The starting design is an antibody Fv modelled against a dinitrogenase iron-molybdenum cofactor biosynthesis domain-containing protein from Prolixibacteraceae. CDR-H3 pairs with a target strand, CDR-H2 reaches into nearby loops, and the light chain sits alongside. All structures and binding effects described here are computed rather than measured.

Target sequence: MRIAVTTSNGEKVDQHFGKATSFNIYDVEDGALKMVDLRQVESYCECEDGEPVEPNHKFKQDRFSKVKETIKDCEKLYTLQIGDVPKEKLEIVGIAVQECKCAIDKIPNCKGECK

Starting design: VH: EVQLVESGGGLVQPGGSLRLSCAASGFDFSNKKMNWVRQAPGKGLEWVGEIRGGPRVSTTHYAESVKGRFTISRDDSKNSLYLQMNSLKTEDTAVYYCARLPIGLVIRGGNPDNKSPWGQGTTVTVSS VL: DIVMTQTPLSLSVTPGQPASISCKSSQSFVAKFGISFLNWVLQKPGQSPQRLIYEASKRDSGVPDRFSGSGSGTDFTLKISRVEAEDVGVYYCMQLLQPPTFGQGTKLEIK

In silico complex, binder last:
Amino acid sequence: MRIAVTTSNGEKVDQHFGKATSFNIYDVEDGALKMVDLRQVESYCECEDGEPVEPNHKFKQDRFSKVKETIKDCEKLYTLQIGDVPKEKLEIVGIAVQECKCAIDKIPNCKGECK
Amino acid sequence: EVQLVESGGGLVQPGGSLRLSCAASGFDFSNKKMNWVRQAPGKGLEWVGEIRGGPRVSTTHYAESVKGRFTISRDDSKNSLYLQMNSLKTEDTAVYYCARLPIGLVIRGGNPDNKSPWGQGTTVTVSS
Amino acid sequence: DIVMTQTPLSLSVTPGQPASISCKSSQSFVAKFGISFLNWVLQKPGQSPQRLIYEASKRDSGVPDRFSGSGSGTDFTLKISRVEAEDVGVYYCMQLLQPPTFGQGTKLEIK
Repeated sequence: MRIAVTTSNGEKVDQHFGKATSFNIYDVEDGALKMVDLRQVESYCECEDGEPVEPNHKFKQDRFSKVKETIKDCEKLYTLQIGDVPKEKLEIVGIAVQECKCAIDKIPNCKGECK
Repeated sequence: EVQLVESGGGLVQPGGSLRLSCAASGFDFSNKKMNWVRQAPGKGLEWVGEIRGGPRVSTTHYAESVKGRFTISRDDSKNSLYLQMNSLKTEDTAVYYCARLPIGLVIRGGNPDNKSPWGQGTTVTVSS
Repeated sequence: DIVMTQTPLSLSVTPGQPASISCKSSQSFVAKFGISFLNWVLQKPGQSPQRLIYEASKRDSGVPDRFSGSGSGTDFTLKISRVEAEDVGVYYCMQLLQPPTFGQGTKLEIK
């Protein structure tokens, strides 16, 4: 299974989907976790620091498409937080979404909750 | 024995097309990101592009110098990697290598899959 | 793109003497894990490239211990403690982040 993770440090899922400028890409197999790529992306949100991520589907459609293209080979996204609209759009194209505050090395044993 | 073997190189005129093949053996090809790298005569190595592996759509990326002219594809049932080169220029003259360039950092569990094979290369000459 | 700059571009070394090759990146690319995704690759005359060093400092299988890699951030070094005749060829540093980029190469010759 290939996954995308929004992270600032490679240790924890700690970045909001809308503000992430990179994705760590991992292959997960039988409890093993291997990083296979680090991909740069223009952030989905044009928000200033501290502003909430708000849906603007006309303005953000082009940015969403760039993010989707970056991770479309992934089966699942782990992110700290994501808005309902981009979450739905990712799930329509077959990318499962997991909101999580977990340590990345715990992901293979995480069945939907990580502490 | 891990092995990559390129074929399909040759002489072609500017504006022409050529298709390179790379046959892989001795490793699980289907999940591996594969790369094309070229070397112009007397020059250094230049990355051409990549194709991602996995069960989903295979995504490609290209160097700006070849974008729109070259297409990388794969056939996992034949353990084969391909480079379709169109609108060839004299600047495309090079030895073309297929290679694994793994970033394969093991975070937990499993064995490292860190082998980085290169083929022997196939020569493409673009001249009038 | 991350530009990789090698110095020197050529070396002429008496057998048994040390050699050192510098590689500098235009950006730091290690920040996320403290791990440098930087390789050293040797192309011997008439041969295809082969990896010597990965993660800046780890030797590939079968690579003699006279080869050592070091560095972090933007500055990386390949050292050969005692140059031997089979060490001739062109040495490239290479960063693996997207897009992958190579240094210009350093040609090592025996004098």

The prefixes H: and L: mark the binder's heavy and light chains, each numbered sequentially, and residues without a prefix belong to the target. H:Leu105, H:Ile107 and H:Arg108 form backbone hydrogen bonds with the strand carrying Leu33 and Met35. Salt bridges join H:Lys33 to Asp37 and H:Arg52 to Asp73.

## Design 1

H:Arg56→Lys is paired with H:Asp113→Ser. The arginine hydrogen-bonds to the backbone of Lys72, Cys74, Val93 and Gly94, while the aspartate only grazes Lys34. Introduced into the starting design, the replacements produce a predicted loss in binding. No reliable pose emerges, but lysine probably cannot reproduce the hydrogen bonds of arginine's broad guanidinium group.

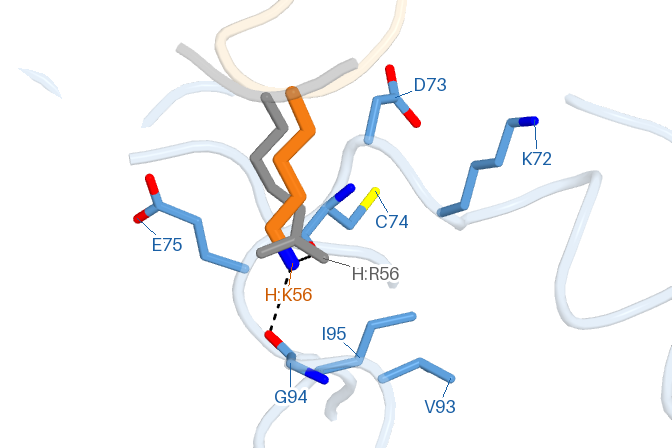
H:Arg56→Lys near Lys72, Cys74, Val93 and Gly94, with the old side chain gray, the new one orange and target residues blue. The close-ups each come from a single predicted structure, whose polar contacts are dashed; some don't hold up in repeat predictions, and the text doesn't count them.

## Design 2

H:Arg56→Lys now accompanies H:Ile107→Trp in CDR-H3, where isoleucine rests against Tyr26 and Leu33. This mutant should bind less avidly than the starting design. Its placement is uncertain. Tryptophan may be too bulky here, although removing H:Arg56 could explain the loss by itself.

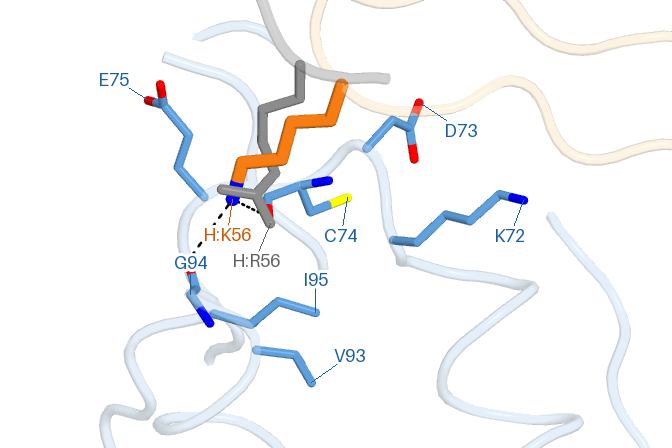
H:Arg56→Lys beside Lys72 to Glu75 and Val93 to Ile95.

## Design 3

H:Val57→Gly removes a CDR-H2 side chain that skims Lys72 and Asp73, and L:Leu97→Met alters a CDR-L3 contact with Leu38. Predicted association is disfavored relative to the starting design. The new contacts cannot be assigned, but both replacements add flexibility, which may make binding more costly.

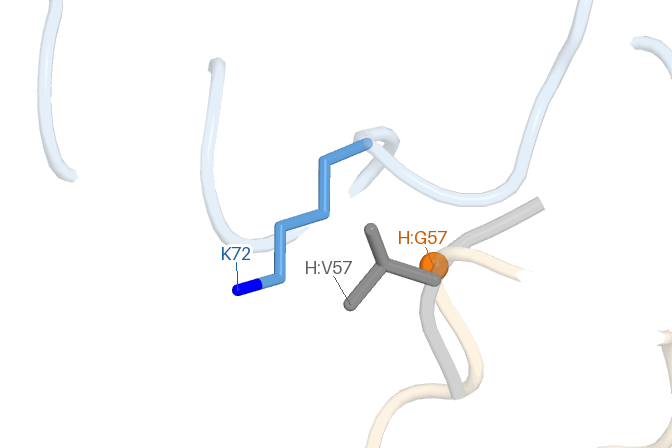
H:Val57→Gly near Lys72, with the variant overlaid on the earlier pose.

## Design 4

H:Arg56→Leu replaces the arginine that bonds to the target backbone, and L:Phe33→Leu replaces a CDR-L1 ring lying against Gly10. Computed affinity decreases from that of the starting design, and the pose is unresolved. Leucine's side chain cannot donate hydrogen bonds, so the result fits a need for H:Arg56, though that residue is never replaced alone.

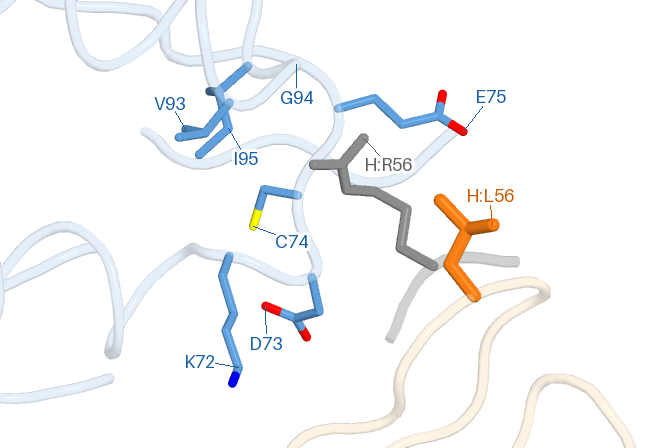
H:Arg56→Leu near Lys72, Cys74 and Gly94, superimposed on the earlier pose.

## Design 5

H:Arg52→Asn is combined with H:Pro112→Val. Besides pairing with Asp73, the arginine bonds to the Thr70 backbone and lies against the like-charged Arg39, whereas the proline makes no lasting contact. The predicted outcome for target engagement is essentially no change, so the starting design is kept. H:Asn52 hydrogen-bonds to Arg39, and this, with relief of charge repulsion, may offset the lost bonds.

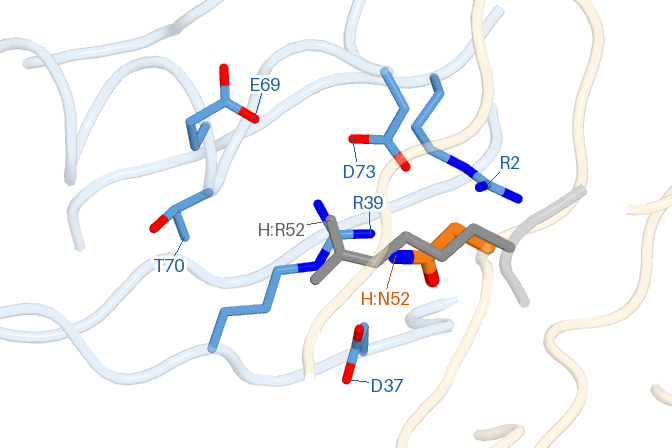
H:Arg52→Asn among Arg39, Thr70 and Asp73.

## Design 6

H:Glu50→Lys reverses a negative charge close to Asp37. L:Lys32→Gln replaces a CDR-L1 residue that hydrogen-bonds to Ser22 and the Thr7 backbone. In the starting design, the pair produces a loss in modelled binding. No dependable pose is available to explain why, and charge pairing with Asp37 alone would have suggested a gain.

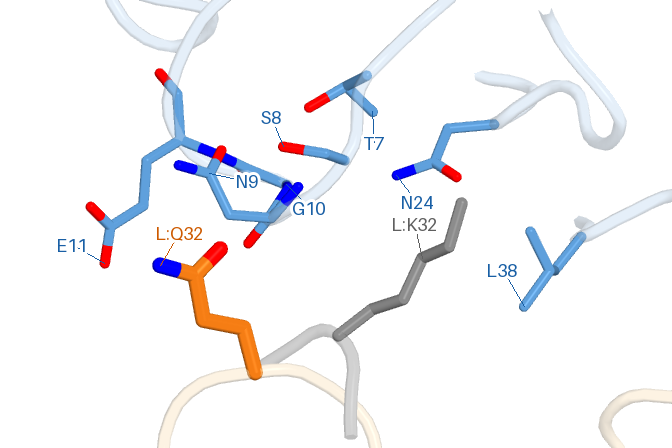
L:Lys32→Gln near Thr7 to Glu11, placed on the earlier pose.

## Design 7

H:Gly53→Tyr and L:Lys32→Tyr introduce aromatic rings where the glycine backbone bonds to Arg2 and the lysine reaches Thr7 and Ser22. The mutant is expected to bind less avidly than the starting design, which remains the best design so far. Its geometry is uncertain, but either ring could crowd the interface.

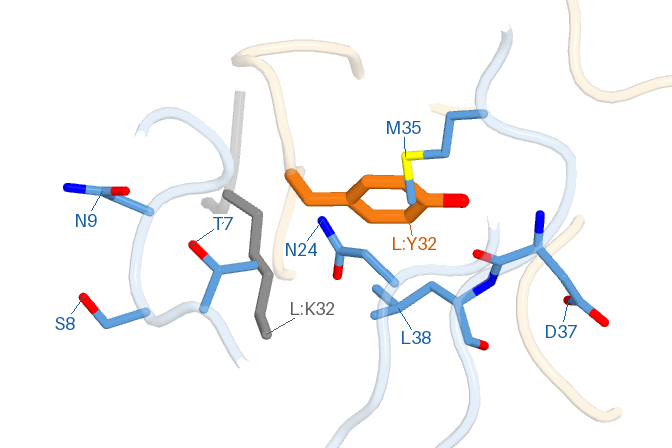
L:Lys32→Tyr near Thr7, Asn24 and Met35, overlaid on the earlier pose.

## Design 8

L:Lys32→Pro removes the same lysine, while L:Leu97→Ile reshapes the side chain touching Leu38. For this binder, predicted association is strongly favored over the starting design, and both replacements are carried forward.

L:Pro32 nestles against Gly10 and Met35, L:Ile97 reaches Gln40 as well as Leu38, and L:Phe37 gains contact with Met35. Nonpolar packing, perhaps helped by a stiffer CDR-L1, appears to outweigh the lysine's hydrogen bonds. Removing the lysine may not be enough, since the designs with glutamine or tyrosine there fare worse. The separate contributions of proline and isoleucine are unknown.

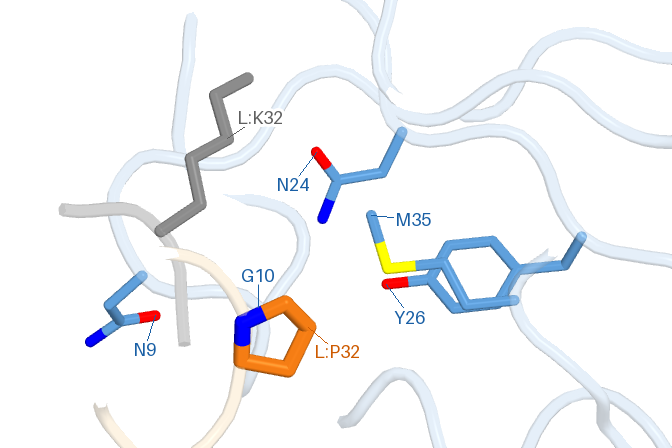
L:Lys32→Pro near Gly10 and Met35, with the old binder superimposed on the new pose.

## Design 9

H:Ile107→Phe enlarges a side chain set among Tyr26, Leu33 and Met35, and H:Asp113→Gln alters a marginal contact with Lys34. Predicted affinity decreases sharply from that of design 8, with no trustworthy pose. Together with the tryptophan variant, this suggests that aromatic rings fit poorly in place of H:Ile107, although both designs carry another replacement.

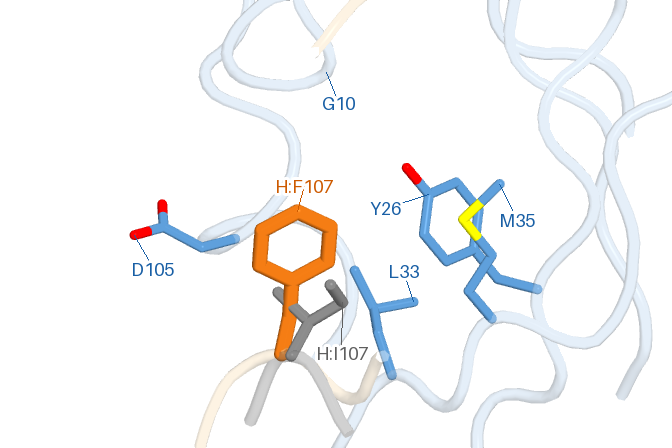
H:Ile107→Phe beside Tyr26, Leu33 and Met35.

## Design 10

H:Gly104→Asp and L:Ile35→Lys add charges to design 8. The CDR-H3 glycine only brushes Lys34 and Met35, and the CDR-L1 isoleucine has no persistent contact. The computed outcome for engagement is an improvement, making this the best design so far.

H:Asp104 forms a salt bridge with Lys34, and H:Arg108 gains packing against Pro108. Because L:Lys35 makes no stable contact either, the salt bridge is the likelier cause, though it is not tested alone.

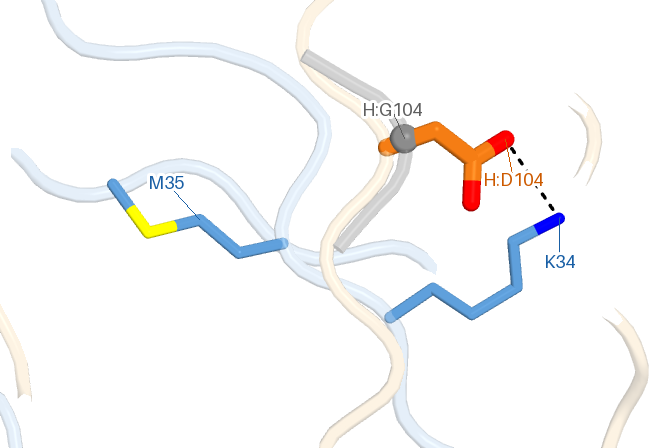
H:Gly104→Asp next to Lys34 and Met35.

## Design 11

H:Arg52→Lys changes the partner of Thr70 and Asp73, while H:Arg108→Asn shortens a side chain lying against Asp105 and Pro108. Introduced into design 10, they produce a predicted loss in binding.

H:Lys52 loses the bonds to Thr70 and Asp73 yet, unlike asparagine, keeps a positive charge beside Arg39. H:Asn108 bonds to the Leu33 and Asp105 backbones but gives up the packing. Either deficit could account for the result.

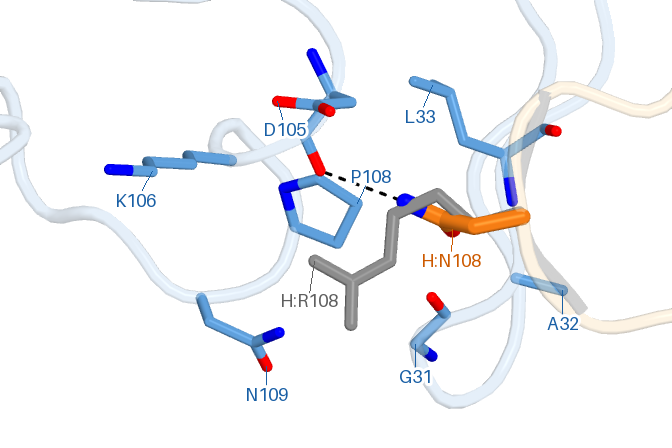
H:Arg108→Asn near Leu33, Asp105 and Pro108.

## Design 12

H:Leu105→Arg and H:Arg108→Lys alter residues whose backbones pair with Met35 and Leu33, respectively. This mutant should bind far less avidly than design 10.

The backbone pairing survives, but H:Lys108 lacks the packing against Asp105 and Pro108. The links from H:Arg52 to Asp73, H:Asn111 to Lys34 and L:Pro32 to Met35 also disappear, and new packing around Met35 and Leu38 apparently fails to compensate. Such scattered changes suggest a shifted interface, possibly because H:Arg105 brings charge close to the nonpolar Met35.

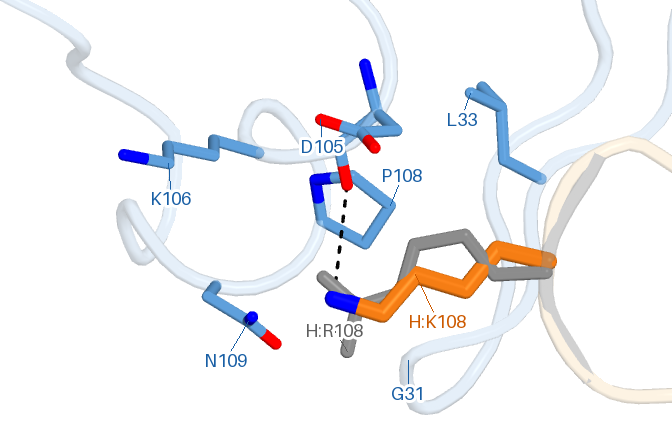
H:Arg108→Lys near Leu33, Asp105 and Pro108.

## Design 13

H:Arg108→Tyr replaces the arginine resting on Asp105 and Pro108, and L:Gln98→Tyr replaces a CDR-L3 residue that scarcely reaches Leu38 and Gln40. Modelled association is favored over design 10, and both replacements are retained.

H:Tyr108 keeps the backbone pairing with Leu33, lies across Gly31, Ala32, Leu33 and Asp105, and hydrogen-bonds to the backbone of the target's Ile107. L:Tyr98 pairs its backbone with those of Leu38 and Gln40 and leans on Arg39. Both tyrosines plausibly contribute by extending contact along the target's strands.

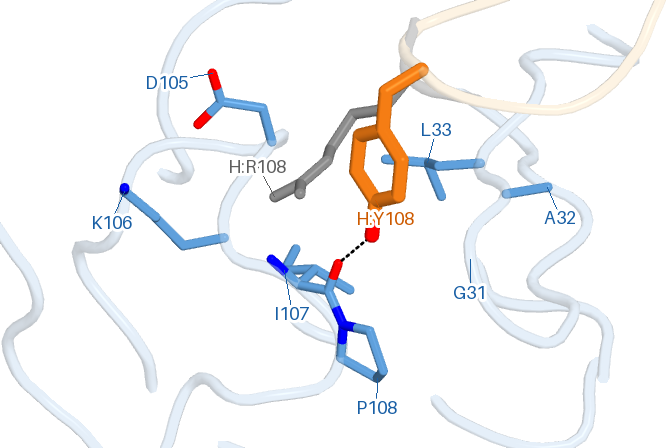
H:Arg108→Tyr among the target's Gly31, Ala32, Leu33, Asp105 and Ile107.

## Design 14

H:Tyr108→Arg and L:Ile97→Leu restore starting residues where tyrosine covers Gly31 to Leu33 and isoleucine touches Leu38 and Gln40. Predicted affinity decreases steeply relative to design 13.

H:Arg108 retains its Leu33 backbone bond and contact with Asp105 but lacks the ring's wider packing, and L:Leu97 misses Gln40. H:Arg56 also loses its bonds to Lys72 and Val93 and its packing against Gly94. The local losses thus seem to loosen the fit elsewhere, though neither replacement can be singled out.

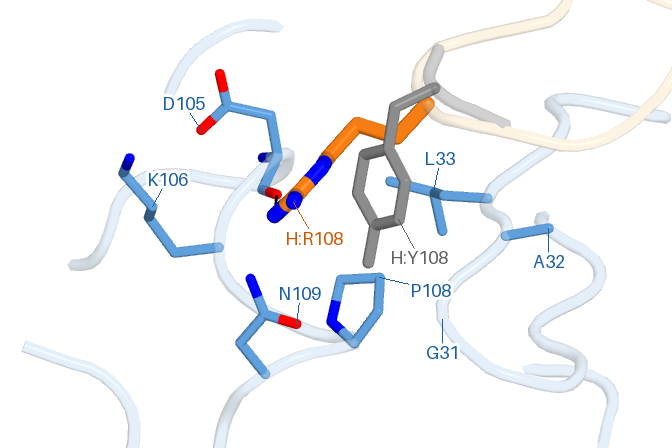
H:Tyr108→Arg near Gly31, Ala32, Leu33 and Asp105.

## What the predictions favor

Design 13 is the best overall, with a confidently modelled interface and far better predicted binding than the starting design. It carries H:Gly104→Asp, H:Arg108→Tyr, L:Lys32→Pro, L:Ile35→Lys, L:Leu97→Ile and L:Gln98→Tyr.

Final design: VH: EVQLVESGGGLVQPGGSLRLSCAASGFDFSNKKMNWVRQAPGKGLEWVGEIRGGPRVSTTHYAESVKGRFTISRDDSKNSLYLQMNSLKTEDTAVYYCARLPIDLVIYGGNPDNKSPWGQGTTVTVSS VL: DIVMTQTPLSLSVTPGQPASISCKSSQSFVAPFGKSFLNWVLQKPGQSPQRLIYEASKRDSGVPDRFSGSGSGTDFTLKISRVEAEDVGVYYCMQLIYPPTFGQGTKLEIK

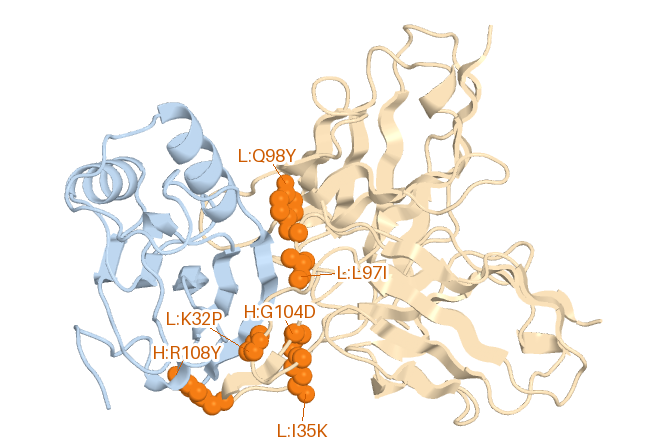
The final complex, with the target pale blue, the binder pale orange and side chains that differ from the start as orange spheres.

Because replacements come in pairs, preferences at single positions are inferences. The predictions favor backbone pairing along the target from Leu33 to Gln40, supplied by H:Leu105, H:Ile107, H:Tyr108 and L:Tyr98. Tyrosines suit the ends of this stretch, while compact nonpolar residues (H:Ile107, L:Pro32 and L:Ile97) suit the surface around Tyr26, Met35 and Leu38. Complementary charges complete the fit, with H:Asp104 facing Lys34 and H:Lys33 facing Asp37, and H:Arg56 anchors CDR-H2 to the backbone around Lys72 and Gly94. H:Arg52 pairs with Asp73, although asparagine appears tolerable there.

The predictions disfavor designs with aromatic bulk in place of H:Ile107, lysine or leucine in place of H:Arg56, or arginine in place of H:Leu105. They also disfavor a positive charge beside Arg39 without compensating bonds, and side chains at the H:Tyr108 position that keep the backbone pairing but give up the packing.